The target is the DUF2922 domain-containing protein from Dehalobacter.

Target sequence: MANTRYVRLTFATTGGKTFGINVPDPIEGLTKAQCEAVMDTVIERNIFLTSSGELQLMRDVKVYDNNVEDLYDPPEG

Starting antibody Fv, numbered sequentially along each chain: VH: EVQLQQSGPDLVKPGASVKISCKTSGYTSTSSSMHWVKQSHGKSLEWIGGIIALLDDPSYNQKFKDKATMTVDKSSSTGYMELRSLTSEDSAVYYCTRRRYSIDSGRLYTYWGQGTLVTVSS VL: DIQMTQTTSSLSASLGDRVTITCSASQGINNNLNWYQQKPDGTVKLLIYYASNLQSGVPSRFSGSGSGTDYSLTISNLEPEDIATYYCQQMRNYPRTFGGGTKLEIK

Computed backbone of the complex, before any changes:
């Protein structure tokens, strides 16, 4: 059984869509305020150009902690 | 309630330096950018520069790159701007400003300090 | 550098009037435009961000519009407390440039 942890930073774009950035292995005790500061920096530096435009506003922050149970792998040749 | 409190007014001699402080209270994050703005008497606002506290990374308006130095002290939530080689043209009110996105409210908040008057004596 | 132009430096209007203040950019800024109010005592506050979003606590008589290079701030029912100078600022590129300001007076 494998766990995958990441934080998803979701922005609104200038073209009216959303764009998510997944950051793996977030620190323990990660706060919303820390995430907001990172997202503000990303917007301030304007370093992403998406298919729907530039990142404009913050929309959402979620930490995902997914368990994946591997029930079957295909045979290796 | 977020407030930006700037240091008090300064009367300084030509050729000297001044260091203006801007302390943030009521907001626990010290990582967001802080910007500085100049307003000469009766004139428009001019952007001096901004410093991204998270990265300790200043960006200056080319006009001010040889005049101003911006720093931050994250432990005290205080930013500083030093102005050097002062002349009468540097007499102005200087503002600090800071923005905060709140995902909860979906709003941008912009906070301004009260301004700091710097007067360079003739 | 992106130059911001407010062609009207001073504007007189009567209480209750609809007032429009304009601002143009030397190149497209993709709605990255803020409007600020500076009261006579020097106090500055944000009115509008991203060209049309009303900041919390700002009366609904204020509105922003525009796109590309041309933007405007409208006050639909002028009140005595609206005596101030109004500045636009582009947020698209560094340096973050301001317009020259429009001083609004009540006649």

All structures and binding effects reported here were computed; none came from measurements.

## Variant 1

Heavy-chain S33W/I103L was predicted to enhance affinity greatly and became the template. In CDR-H1, S33 had only grazed target D40 and E44. The indole of W33 lay across that helix, against D40, T41, E44 and R45, and the residue hydrogen-bonded to D40 and T41. In CDR-H3, L103 kept the packing on target M58 and exchanged a backbone hydrogen bond to E36 for one to M58. The larger footprint of tryptophan plausibly helped, although the substitutions were not separated.

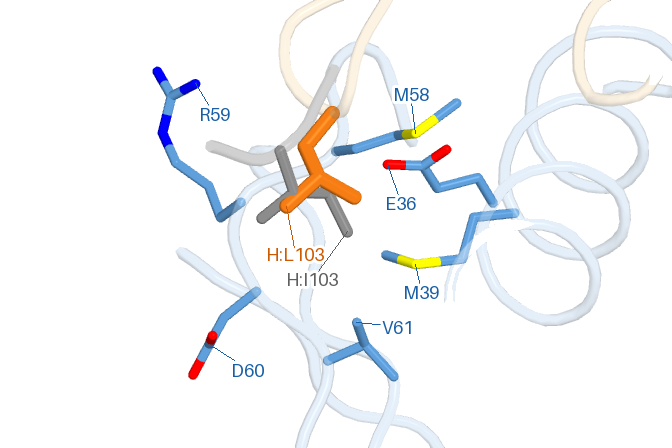
Heavy-chain I103L, with the old side chain gray, the new one orange, and target residues including E36, M58 and V61 blue. Each close-up shows one of several predicted models, with close polar atoms joined by dashes; the description keeps to bonds found in a majority of the models.

## Variant 2

Heavy-chain W33S with light-chain Y94E was evaluated, and the prediction was strongly unfavorable. No reliable complex emerged. Serine removed the indole from the target helix, while glutamate replaced a CDR-L3 tyrosine that had contacted target E44 and R45. Lost packing and repulsion from E44 were both plausible causes.

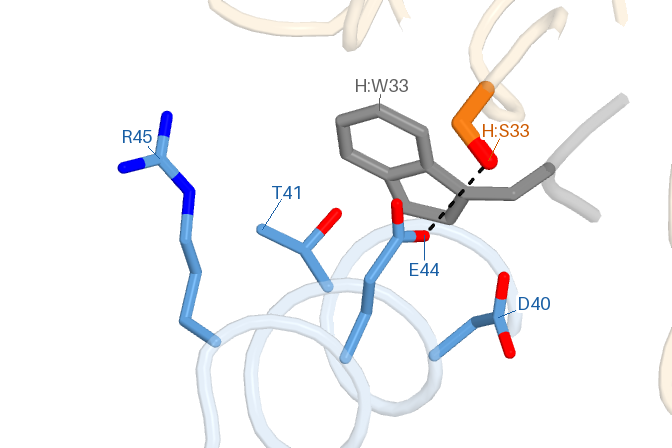
Heavy-chain W33S with target D40, T41, E44 and R45.

## Variant 3

Swapped into the template, heavy-chain S31A with light-chain R96K boosted predicted binding, and both were carried forward. A31 in CDR-H1 covered the same target residues as the serine, A33, E36 and A37, an alanine-rich patch that should suit a methyl group. K96 in CDR-L3 kept the hydrogen bond to the target E44 backbone but lost arginine's salt bridge. Meanwhile heavy-chain Y101 gained packing on target I43 and E44 and a hydrogen bond to E44, which may have compensated.

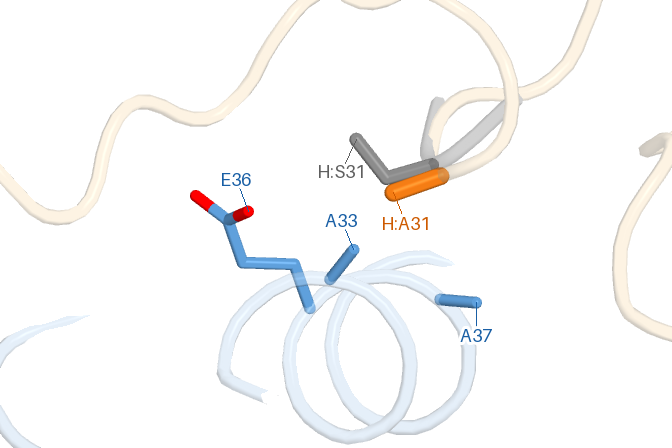
Heavy-chain S31A with target A33, E36 and A37.

## Variant 4

Heavy-chain L55V with light-chain M91R sharply reduced predicted affinity. In CDR-H2, valine lost leucine's contact with target A37. In CDR-L3, M91 had only brushed target N46, whereas R91 formed a salt bridge with E44. Heavy-chain Y101, however, lost its hold on E44, so the arginine may have displaced an existing partner.

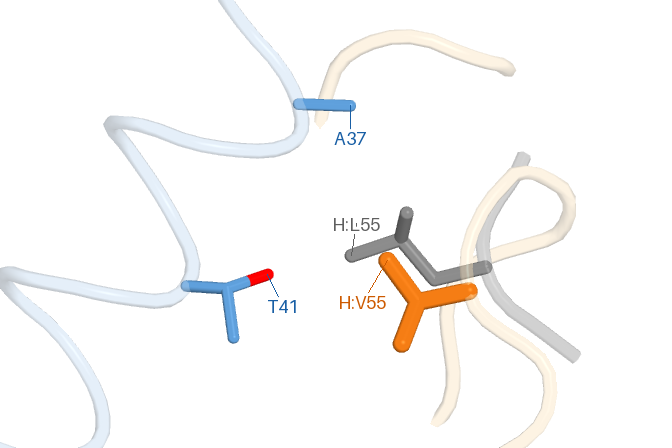
Heavy-chain L55V with target A37 and T41.

## Variant 5

For heavy-chain I52V/S59L, both in CDR-H2, the computed call was strongly unfavorable. V52, a methyl group shorter, no longer reached target A37, and L59 replaced a hydrogen bond to target R45 with simple packing. Heavy-chain A31, L54 and L55 also lost contacts around target A33 and A37, suggesting that this end of the helix was less well held.

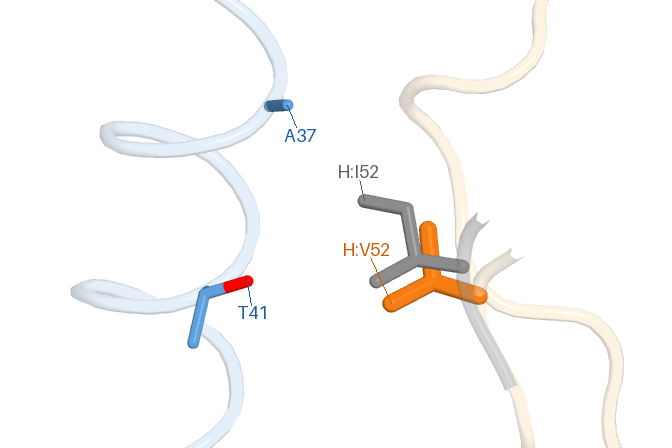
Heavy-chain I52V with target A37 and T41.

## Variant 6

Introducing heavy-chain L55Q/Y101D impaired predicted binding. Q55 stayed against target A37 and added hydrogen bonds to its backbone and to T41. In CDR-H3, Y101 had spanned target D40, I43, E44 and M58, but aspartate made no lasting contact. A short carboxylate seemed poorly suited to a site that was both hydrophobic and acidic.

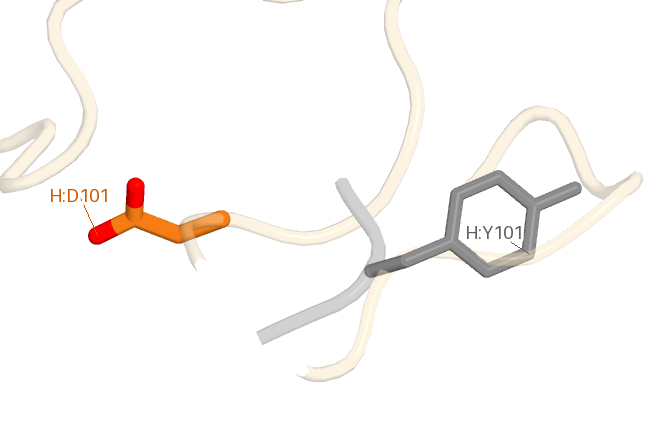
Heavy-chain Y101D, with the old binder overlaid on the new pose and no target residue near enough to draw.

## Variant 7

Heavy-chain G106W with light-chain N32L was modelled as a large loss of affinity. G106 in CDR-H3 had hydrogen-bonded to target R59 through its backbone; tryptophan packed on R59 and bonded to that residue's backbone. In CDR-L1, L32 gave up asparagine's hydrogen bonds to target N46 and E54 and rested on T14 and E54. Leucine may have left those polar groups unsatisfied, or the heavy-chain loop may have needed glycine's flexibility.

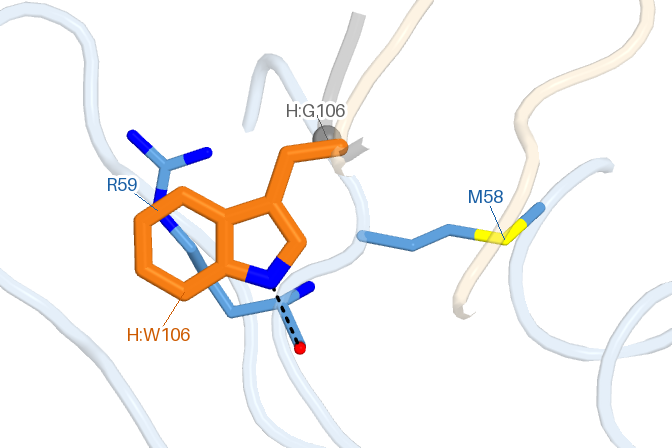
Heavy-chain G106W with target M58 and R59.

## Variant 8

Heavy-chain L55V with light-chain Y94R drew a strongly unfavorable prediction, and the complex could not be modelled with confidence. The leucine had rested on target A37 and the tyrosine on R45. Arginine would put a positive charge beside R45, a possible cause, but no dependable contacts were available to check this.

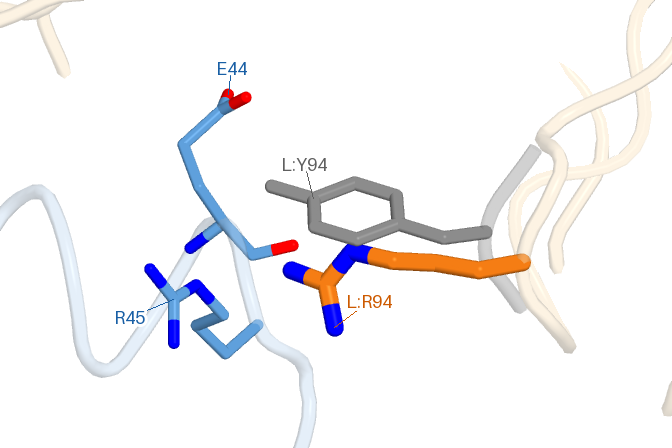
Light-chain Y94R, overlaid on the template's pose, with target E44 and R45.

## Variant 9

Placed in the template, heavy-chain L55P/Y101N weakened predicted binding. Proline lost the contact with target A37, and N101 only skimmed E36 instead of spanning D40, I43, E44 and M58. Heavy-chain A31 also came off the helix. Neutral asparagine failed to fill the tyrosine's site, as aspartate had, suggesting that the ring's bulk mattered apart from any question of charge.

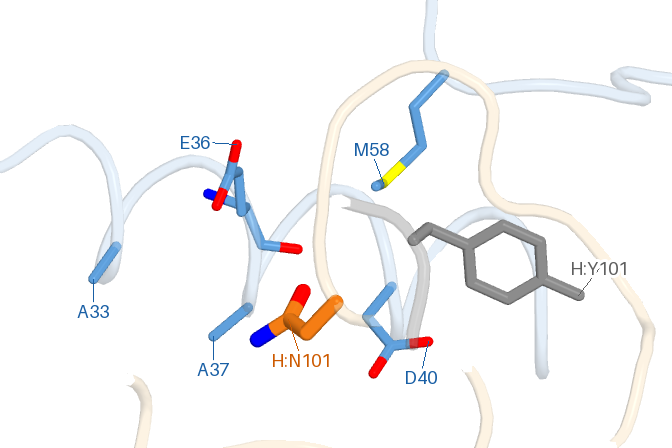
Heavy-chain Y101N, with the old binder overlaid on the new pose, near target E36, D40 and M58.

## Variant 10

Heavy-chain S32T with light-chain Y50W reduced predicted affinity. In CDR-H1, the serine's marginal contact with target D40 disappeared. In CDR-L2, W50 kept the packing on target T14 and extended to Q56, hydrogen-bonding to its backbone. Elsewhere, heavy-chain H35 lost its hydrogen bond to target E44, and heavy-chain L54 and L55 lost contacts with A33 and A37, perhaps outweighing the light-chain gains.

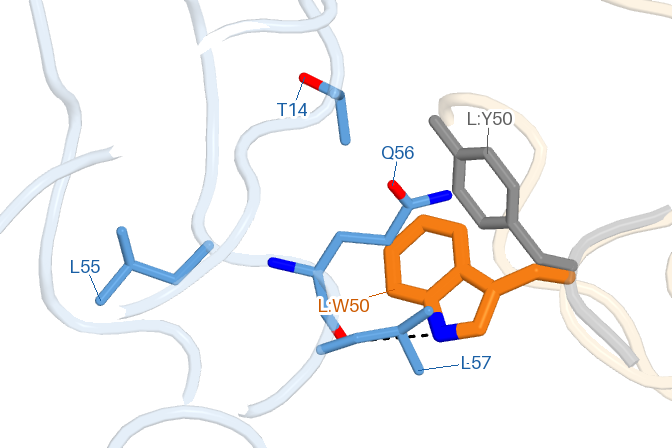
Light-chain Y50W, with the old binder overlaid on the new pose, near target T14 and Q56.

## Variant 11

Heavy-chain R99Y/R107N was evaluated, and the computed result was strongly unfavorable, with no trustworthy binding mode. The substitutions removed positive charge from CDR-H3, which faced a largely acidic surface. R99 had formed a salt bridge with target E44, whereas R107 had only grazed L57, making R99Y the likelier, though unproven, cause.

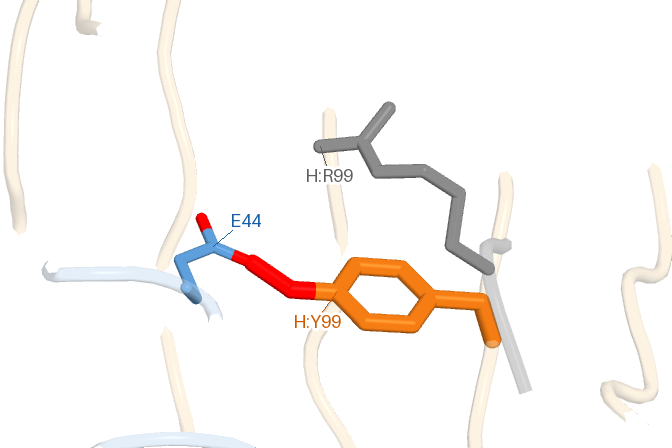
Heavy-chain R99Y with target E44.

## Variant 12

Swapping in heavy-chain L54S/L103V severely impaired predicted binding. L54 in CDR-H2 had covered target A33, Q34 and A37, but serine scarcely reached A37. L103 had bridged helix residues K32 and E36 and strand residues M58, R59 and D60 of the target; valine touched only the strand, at M58, D60 and V61. Both replacements appeared too short to cover the same surfaces.

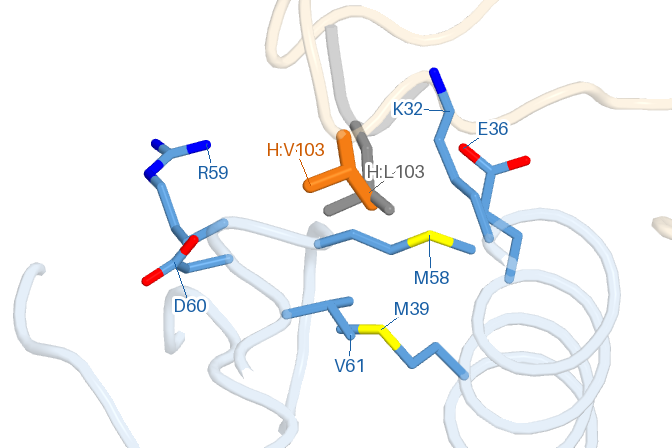
Heavy-chain L103V with target residues including K32, E36, M58 and V61.

## Variant 13

Heavy-chain A31I with light-chain R92H greatly lowered predicted affinity. Isoleucine stayed on target A33 and A37 but exchanged E36 for Q34, while heavy-chain L54 lost A33 and heavy-chain W33 lost D40, consistent with crowding. In CDR-L3, histidine traded arginine's salt bridge with target E54 for hydrogen bonds to N46. Either the bulk or the lost charge could have been responsible.

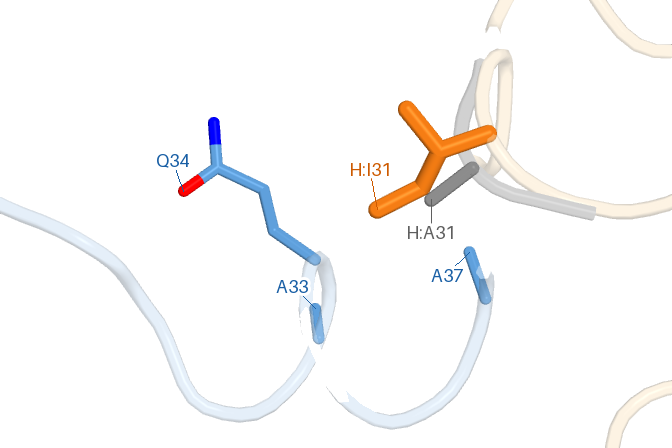
Heavy-chain A31I, with the old binder overlaid on the new pose, near target A33, Q34 and A37.

## Variant 14

The prediction for heavy-chain L103T/G106D was strongly unfavorable. T103 kept the packing on target M58, R59 and D60 and hydrogen-bonded to E36, but no longer packed against K32 or E36. D106 replaced glycine's backbone hydrogen bond with a salt bridge to target R59. Heavy-chain Y101 lost E44, and the new polar contacts, presumably competing with water, did not seem to repay the losses.

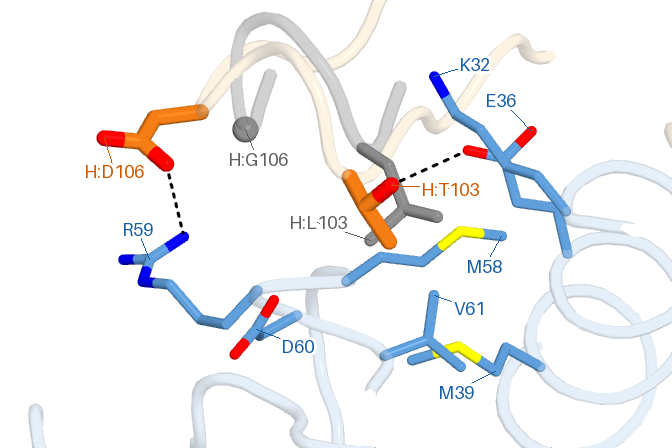
Heavy-chain L103T/G106D with target residues including E36, M58 and R59.

## Variant 15

Put into the template, heavy-chain D57S/R99K impaired predicted binding. Serine in CDR-H2 gave up aspartate's salt bridge with target R45 and retained only a glancing contact. K99 preserved the salt bridge with target E44, although heavy-chain Y101 stopped packing there. Losing the partner for R45 was the simpler explanation, but lysine could have contributed.

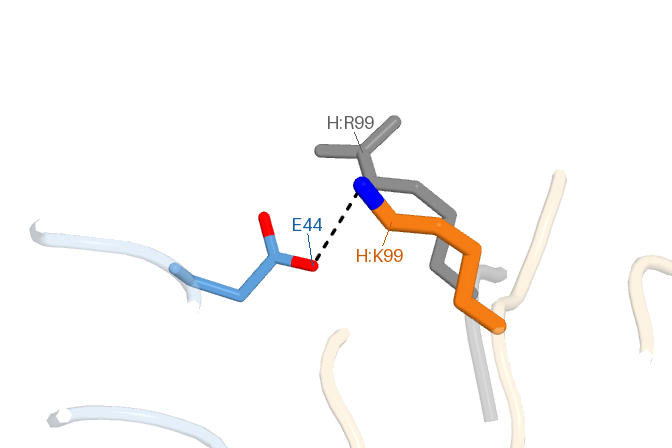
Heavy-chain R99K with target E44.

## Variant 16

Heavy-chain L108Y with light-chain Y94R was predicted to reduce affinity sharply, and the pose shifted. At CDR-H3 position 108, a faint contact with target L57 vanished. R94 formed a salt bridge with target E44 but lay against the like-charged R45, and heavy-chain R99 switched from E44 to D40. Arginine probably disturbed this network, in keeping with the poor result for Y94R in variant 8.

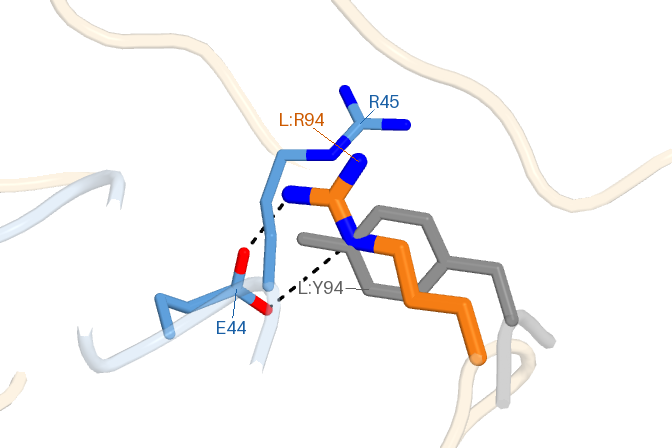
Light-chain Y94R with target E44 and R45.

## Variant 17

Heavy-chain S32D/L103N was assessed, and the computed call was strongly unfavorable; no convincing complex formed. Aspartate brought a negative charge to a position bordering target D40, while asparagine removed the leucine that had bridged the target's helix and strand. Repulsion and lost hydrophobic packing were both reasonable inferences.

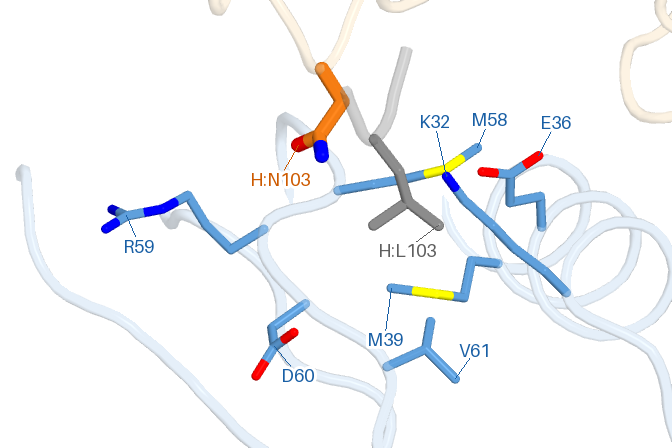
Heavy-chain L103N with target residues including K32, E36 and M58.

## Variant 18

Swapped into the template, heavy-chain L55V/P58T boosted predicted binding, and both were kept. Here valine retained leucine's contact with target A37. P58 in CDR-H2 had made no lasting contact, whereas T58 hydrogen-bonded to target R45 through its backbone. Removing proline may have let the loop settle against the helix. The result also suggested that L55V was tolerable and that its light-chain partners explained the losses in variants 4 and 8, although valine was never tried alone.

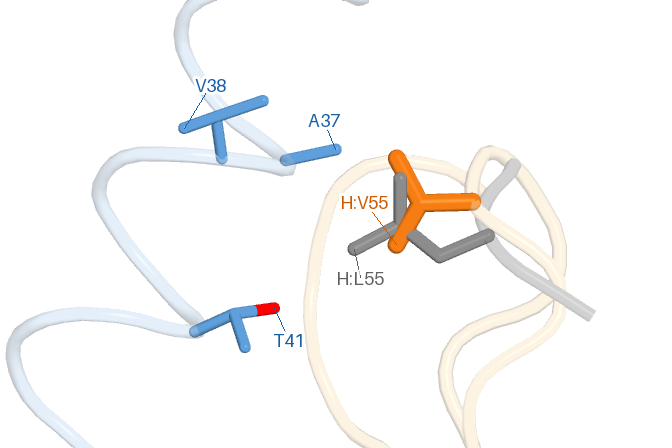
Heavy-chain L55V with target A37, V38 and T41.

## What the target wants

Variant 18 was the best design overall, carrying heavy-chain S31A/S33W/L55V/P58T/I103L and light-chain R96K. Its predicted binding was far better than that of the starting Fv, and its interface was modelled with moderate confidence.

Final sequence: VH: EVQLQQSGPDLVKPGASVKISCKTSGYTSTASWMHWVKQSHGKSLEWIGGIIALVDDTSYNQKFKDKATMTVDKSSSTGYMELRSLTSEDSAVYYCTRRRYSLDSGRLYTYWGQGTLVTVSS VL: DIQMTQTTSSLSASLGDRVTITCSASQGINNNLNWYQQKPDGTVKLLIYYASNLQSGVPSRFSGSGSGTDYSLTISNLEPEDIATYYCQQMRNYPKTFGGGTKLEIK

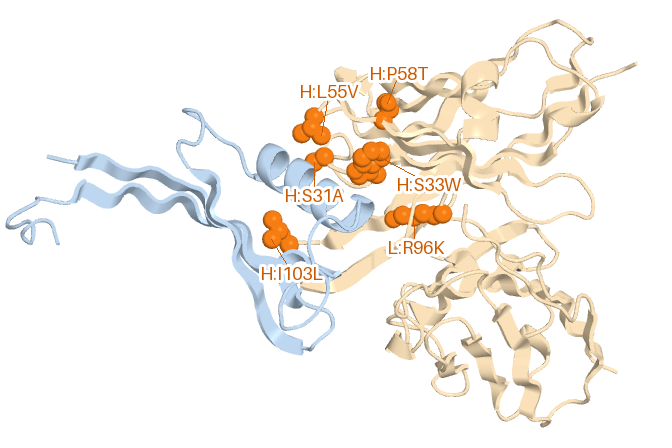
The final complex, with the target pale blue, the binder pale orange and side chains differing from the start as orange spheres.

Because substitutions came in pairs, the preferences of individual positions remained inferences. The predictions favored close nonpolar coverage of the target helix from K32 to R45. Around target A33 and A37, that meant a small alanine at heavy-chain 31 and aliphatic residues at heavy-chain I52, L54 and V55. Further along, it meant large aromatics, with heavy-chain W33 over target D40, T41 and E44, and heavy-chain Y101 reaching from the helix to M58. Leucine at heavy-chain 103 joined helix and strand, beside a loop that retained G106.

The favored designs also paired the target's charges: E44 with heavy-chain R99, R45 with heavy-chain D57, K32 with heavy-chain D104, and E54 with light-chain R92. Hydrogen bonds came from heavy-chain H35 and T58 and light-chain Y94 and K96 around target E44 and R45, and from light-chain N30 and N32 at target E54.

The predictions argued against shortening heavy-chain 33, 52, 54, 101 or 103, enlarging heavy-chain 31 or 106, and removing established charge pairs at heavy-chain 57 or 99 or light-chain 92. They also disfavored acids near target D40 and E44, either charge at light-chain 94, and new salt bridges that came at the expense of existing contacts.